# Designing a minibinder for integration host factor subunit alpha

The target is integration host factor subunit alpha from Hydrogenophaga sp. BPS33: MVTFMDSLEVPSLTKAMVVEVLATRMDVNTRASGELVEAFFELIQERLCSGEDVKLVGFGHFDVRKKAARVGRNPRTGEAVLISPRQVVTFSASPTLKKRLASGRTTEPTSHTS

The starting binder has 76 residues: MFSEKQKIIIFEAILRYLIKALAFMANNKEEDVKDEFPKSLAKKILERNSDLPKYFSGSKSQKKFDEFEKEFKELQ

Here is the predicted structure of the unmutated complex.
């Protein structure tokens, strides 16, 4: 199980794992579990795609920020170039989740900061 | 990026939201009025499959919800 979870860092495999565990824990068929998991991610995606933030109390929030077009420089020619606008999604864990994640980081190899 | 324990914690947090939506559909109970996401998720679930609540109604489903919630609190 632990090794299996390490091998499931691929996003699609991670979704399948959630579906399977939910079906087992709630004693529902895999199809019904899949519908629930799909709805969860679809709702998040839909809100983020429409520019809305997503707040999950006890978990965190996804913030949508639109980065405006700006002028940069081509280092080869020195010419001003337009950097296209883009949408950036950031995730901020809730204090509760941060505490739990910090507890689980006791074996993390890198925690150095100046 | 995340350790094995951290992945489990994130996984359980996601399951908590799914279970809250299921509890709303099955028992029509609001556990946290300030947290609108489970209600919206329940609506989304019904839009995908209006028969889904039938799979989660009943005393067996309620016992499963309570067991998971207890386990989740112990992980905190």
């Amino acid at each position: 199980m632990v090794t299996f979870m390490d091998s499931l860092e691929v996003p699609s495999l991670t979704k399948a794992m959630v579906v399977e565990v939910l079906a087992t824990r709630m004693d529902v068929n895999t199809r019904a579990s899949g519908e629930l998991v799909e709805a969860f991610f679809e709702l998040i995606q839909e809100r983020l795609c429409s520019g809305e933030d997503v707040k999950l109390v006890g978990f965190g929030h996804f913030d949508v920020r639109k980065k405006a077009a700006r002028v940069g420089r081509n280092p080869r020619t020195g010419e001003a170039v337009l950097i296209s606008p883009r949408q950036v999604v950031t995730f901020s864990a809730s204090p509760t989740l941060k505490k739990r994640l910090a507890s689980g980081r006791t074996t993390e190899p890198t925690s150095h900061t100046s | 990026m995340f350790s094995e324990k951290q992945k489990i914690i994130i996984f359980e947090a996601i399951l908590r939201y799914l279970i809250k939506a299921l509890a709303f559909m099955a028992n029509n109970k609001e556990e946290d009025v300030k947290d609108e996401f489970p209600k919206s998720l329940a609506k989304k679930i019904l839009e995908r499959n209006s028969d889904l609540p039938k799979y989660f109604s009943g005393s067996k489903s309620q016992k499963k919800f309570d067991e998971f919630e207890k386990e989740f609190k112990e992980l905190q």

Binder helix 1 lies along a hydrophobic target surface that includes V18, V21, F40, F59 and L101. Binder helix 2 covers target L36, A39 and L43, beside the charged E42, E46 and R47, while helices 3 and 4 reach the region around target M26.

All structures and effects on binding described here come from computation rather than experiment. Each round mutates the reference, the best design so far.

## The helical core and its surroundings

What does I45L do in binder helix 2?

It scores above the starting design and becomes the reference. Isoleucine touches target L36, whereas leucine reaches A39 as well. Moving the branch point away from the backbone probably fits this patch better, and leucine generally suits helices.

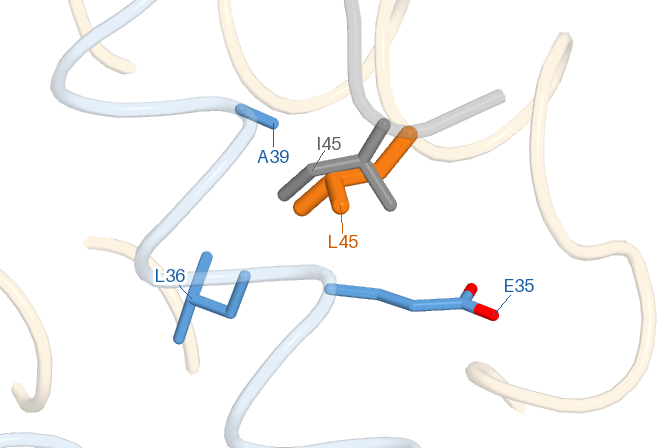
Binder I45L is shown with the old side chain gray, the new one orange, and target E35, L36 and A39 blue. In every panel, a dashed line is a polar contact in that particular model; a bond that most other predictions lack is treated as absent in the text.

How does Y17F fare in binder helix 1?

It scores below the reference and is dropped. The ring stays against target F40 and L56 and adds V57, but binder D35 loses its hydrogen bond to the V57 backbone. That loss may outweigh the added packing in this design.

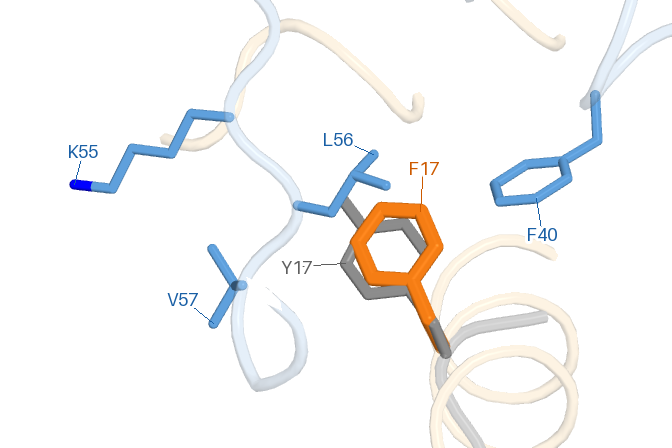
Binder Y17F appears with target F40, K55, L56 and V57.

What follows from K34S, in the loop before binder helix 2?

The design scores about level with the reference, so K34 stays. Lysine only grazes target K55 and V57, and serine grazes V57, suggesting that little is at stake.

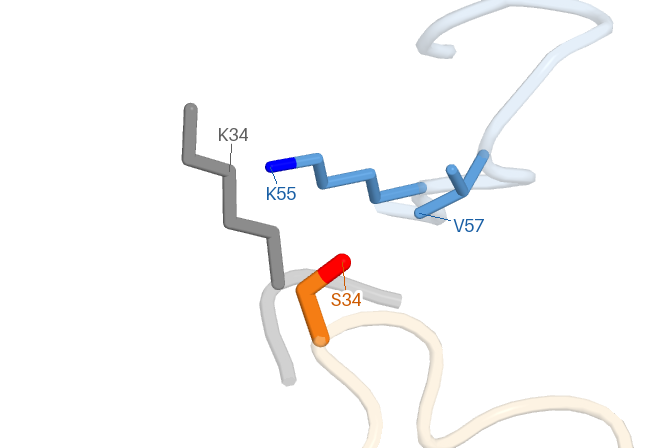
Binder K34S is drawn beside target K55 and V57.

What is the effect of K60T in binder helix 4?

The result is essentially a tie, and the mutation is not kept. Lysine brushes target D27 without forming a salt bridge, and threonine makes no lasting contact.

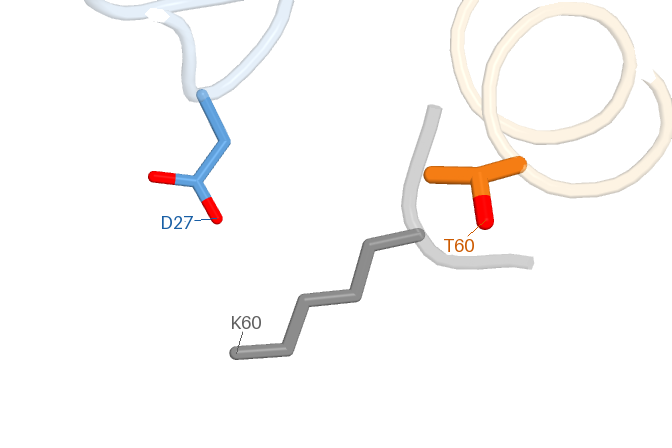
Binder K60T is shown with target D27.

How does the binder loop mutation D32E compare?

It scores about the same, leaving the reference in place. The side chain lengthens and keeps its charge, but neither acid holds a contact with the target.

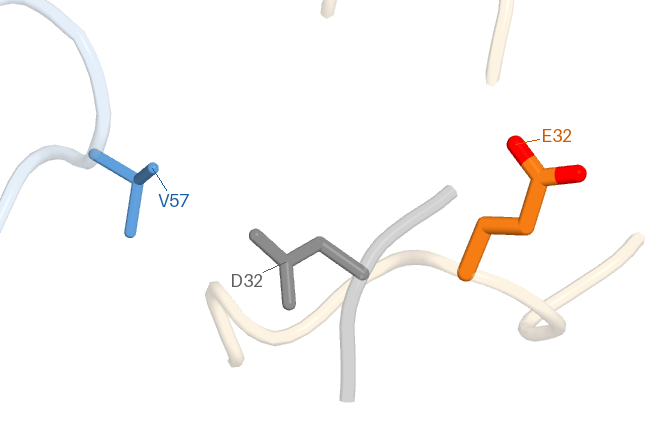
Binder D32E appears with target V57.

## Helix 1 and the neighboring helices

What happens with I8L in binder helix 1?

This too scores roughly even and is set aside. Although its helix lines the interface, position 8 does not steadily engage the target with either side chain.

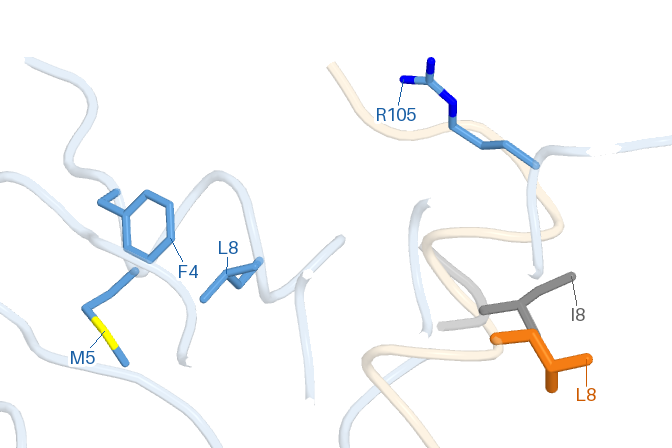
Binder I8L is drawn with target F4, M5, L8 and R105.

What do E4D and E12D in binder helix 1 do alongside K64W in helix 4?

Together they score below the reference, and none is kept. Position 4 stays out of contact. Binder D12 retains the salt bridge to target R100 and adds one to R25. Binder W64 rests on target M26, as lysine does, and also packs against R25 and hydrogen-bonds to its backbone. Meanwhile, binder E71 loses its bridge to R25, and binder R16 comes near the like-charged R100. These costs may outweigh the gains, but no single mutation can be blamed.

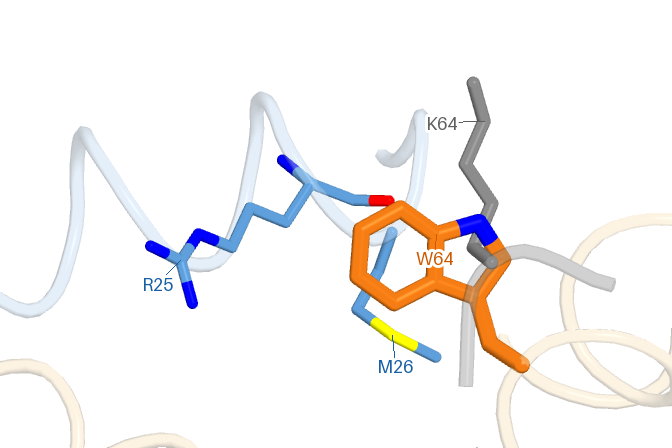
Binder K64W is shown beside target R25 and M26.

Where does L41W, in binder helix 2, leave the design?

It scores far below the reference and is discarded. Leucine nestles against target L36, A39 and F40. The tryptophan variant cannot be placed reliably, so its contacts are unknown, though the ring is plausibly too bulky for this space.

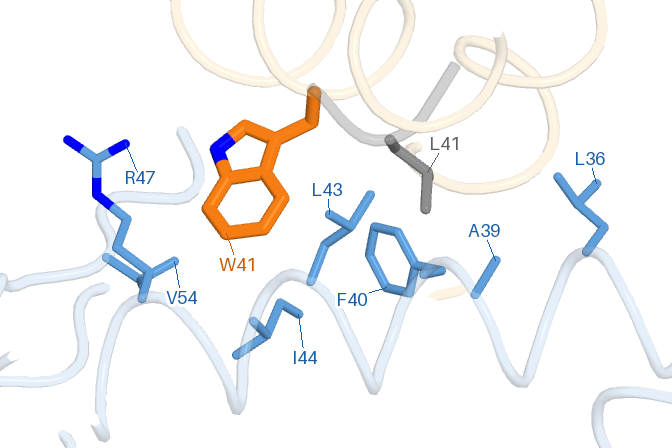
Binder L41W is drawn among target residues including L36, A39, F40 and L43.

What comes of L15I in binder helix 1?

It scores on a par with the reference, which keeps L15. Both side chains meet target V18 and V21, but only leucine reaches target L22, a contact that appears dispensable here.

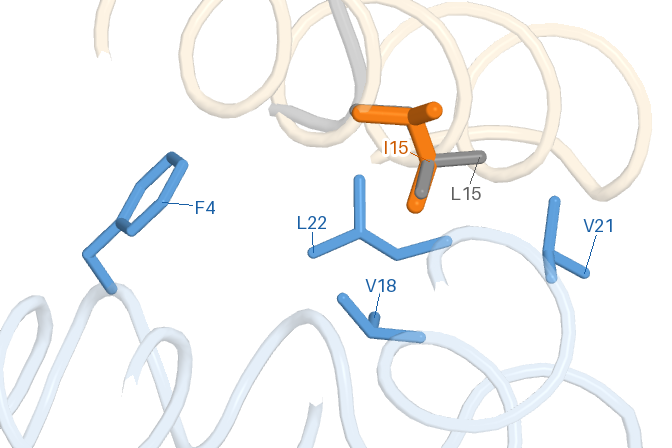
Binder L15I appears with target F4, V18, V21 and L22.

How do F11I, E12Y and A13D fare together in binder helix 1?

They score above the reference, and all are carried forward. Binder I11 keeps phenylalanine's contacts with target M17, V18 and V21 and adds L13. Position 12 trades a salt bridge with target R100 for a hydrogen bond to target R25. Binder D13 takes over the R100 bridge while touching target F59, as alanine does. Engaging both arginines while extending the packing may explain the gain, but the credit belongs to the set.

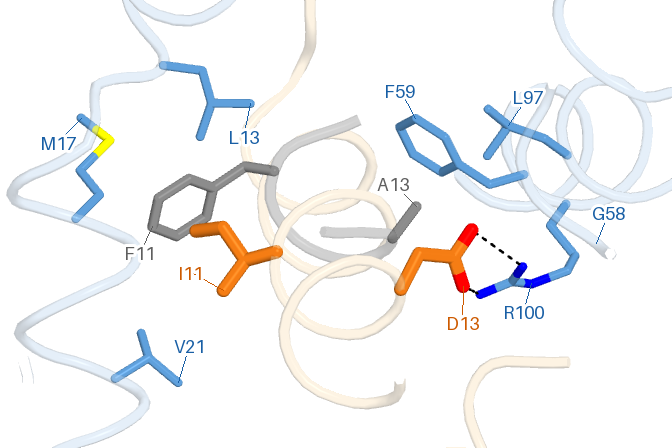
Binder F11I and A13D are shown with target residues including L13, M17, V21, F59 and R100.

What if Y12E now restores the binder's original glutamate?

The design scores far below the new reference, so Y12 stays. Glutamate gives up the hydrogen bond to target R25, bridges to R100 and contacts T106 and T107. Binder S3 and Q6 lose their hydrogen bonds to the target backbone. With D13 present, adjacent acids may compete for R100 and shift the helix, so the added contacts need not mean a better fit.

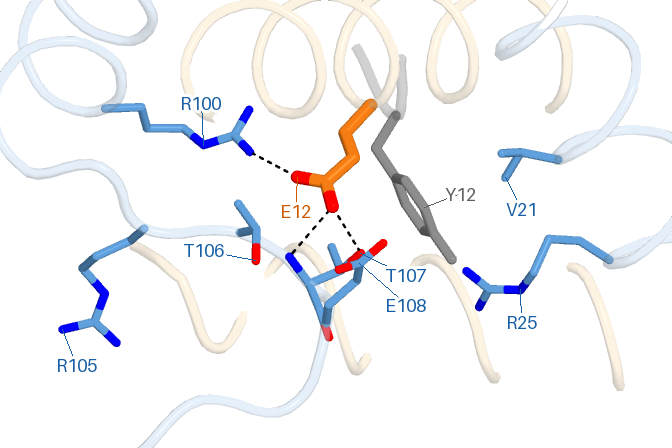
Binder Y12E appears with target residues including R25, R100, T106 and T107.

How does the design respond to L18F in binder helix 1?

It scores far below the reference, and leucine is retained. Phenylalanine keeps target L36, V37 and F40 and adds target L22, but binder I14, I19 and L41 lose contact with target V18, M26 and L43, respectively. The larger ring may wedge the surrounding surfaces apart.

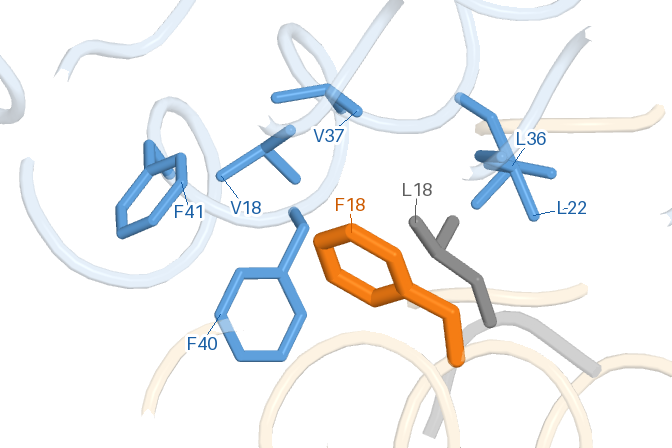
Binder L18F is drawn among target V18, L22, L36, V37, F40 and F41.

## The rim and the patch around target F59

What does the charge reversal E4K do early in binder helix 1?

It scores about level and is not adopted. Neither side chain has a steady target partner, which probably explains why the charge matters so little.

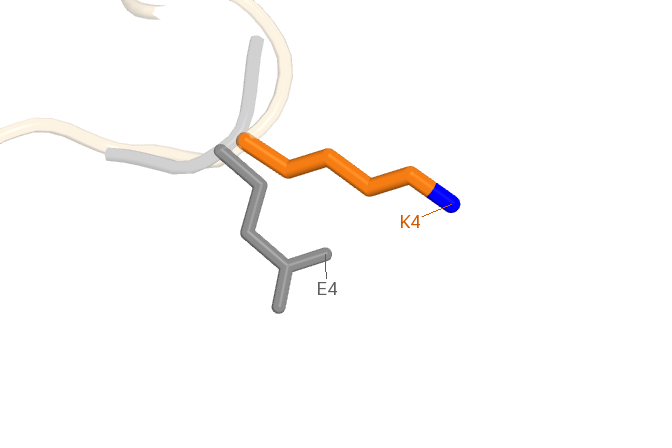
Binder E4K is shown with no target residue near enough to draw.

What results from K5L and I9N in binder helix 1, plus D35G in the following loop?

The combination scores far below the reference and is dropped. Position 5 loses target G104, and position 35 loses target V57. Where isoleucine lies against target R100 and L101, the polar asparagine merely skims R100. Lost packing is the likely cause, though each mutation's share is unknown.

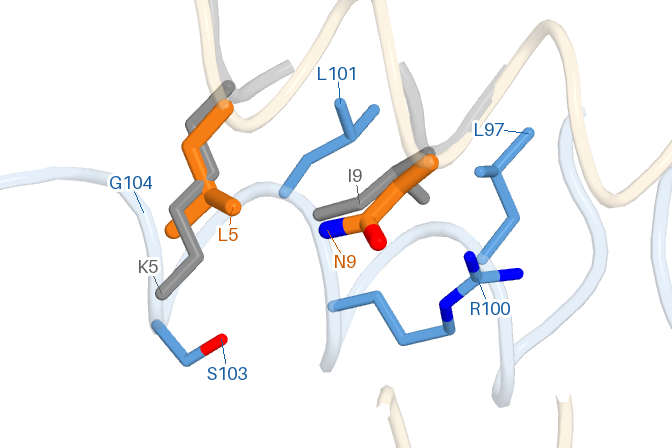
Binder I9N and K5L appear with target L97, R100, L101, S103 and G104.

How does binder Y17F fare on the present reference?

This time it scores above the reference and is kept. Phenylalanine gives up tyrosine's hydrogen bonds to the backbone of target L56 and V57, stays against F40 and L56, and gains F59. The earlier attempt gains V57 instead. The intervening mutations at binder positions 11 to 13 may let a purely nonpolar ring settle better, so a mutation's value can depend on its neighbors.

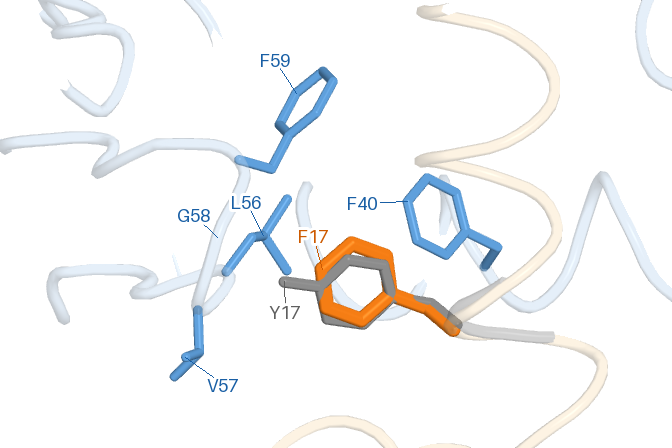
Binder Y17F is drawn with target F40, L56, V57, G58 and F59.

What about N49R, in the loop after binder helix 2?

It scores far below the reference and is not kept. Neither residue steadily touches the target. Elsewhere, binder K7 loses a hydrogen bond to target P11 and binder L45 loses target A39, while some other packing appears. These contacts do not explain so large a drop.

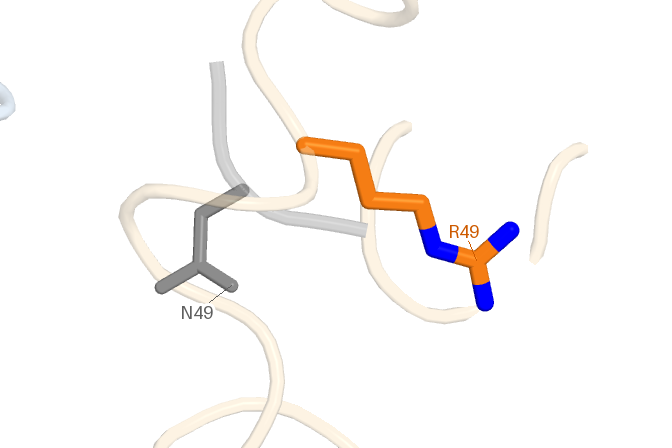
Binder N49R is shown with no target residue within drawing range.

## The whole interface

The best design carries F11I, E12Y, A13D, Y17F and I45L. It scores far above the start, and its interface is predicted with confidence.

Its sequence is: MFSEKQKIIIIYDILRFLIKALAFMANNKEEDVKDEFPKSLAKKLLERNSDLPKYFSGSKSQKKFDEFEKEFKELQ

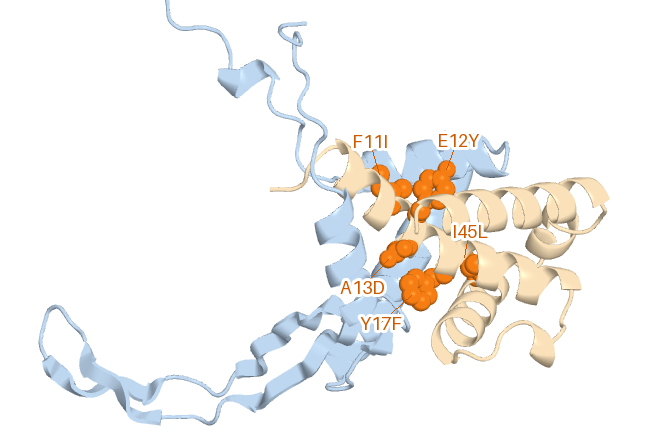
The final complex shows the target in pale blue and the binder in pale orange, with side chains that differ from the start as orange spheres.

The predictions favor a closely fitted hydrophobic core. Aliphatic side chains at binder positions 9, 10, 11, 14, 15, 18, 41 and 45 cover the target's nonpolar surface, while binder F17 and F37 lie against target F40 and L56. Leucine is preferred to isoleucine at 45, and phenylalanine is preferred at 17 only in the design carrying I11, Y12 and D13.

Around that core, the favored design matches the target's charges. Binder D13 pairs with target R100, and the unmutated binder residues E36, E71 and K44 pair with target R47, R25 and E42, respectively. The single swaps at binder positions 4, 8, 15, 32, 34 and 60 make little difference.

The predictions argue against bulky aromatics at binder positions 18 and 41, glutamate at 12 beside D13, arginine at 49, and stripping the contacts of positions 5, 9 and 35 together.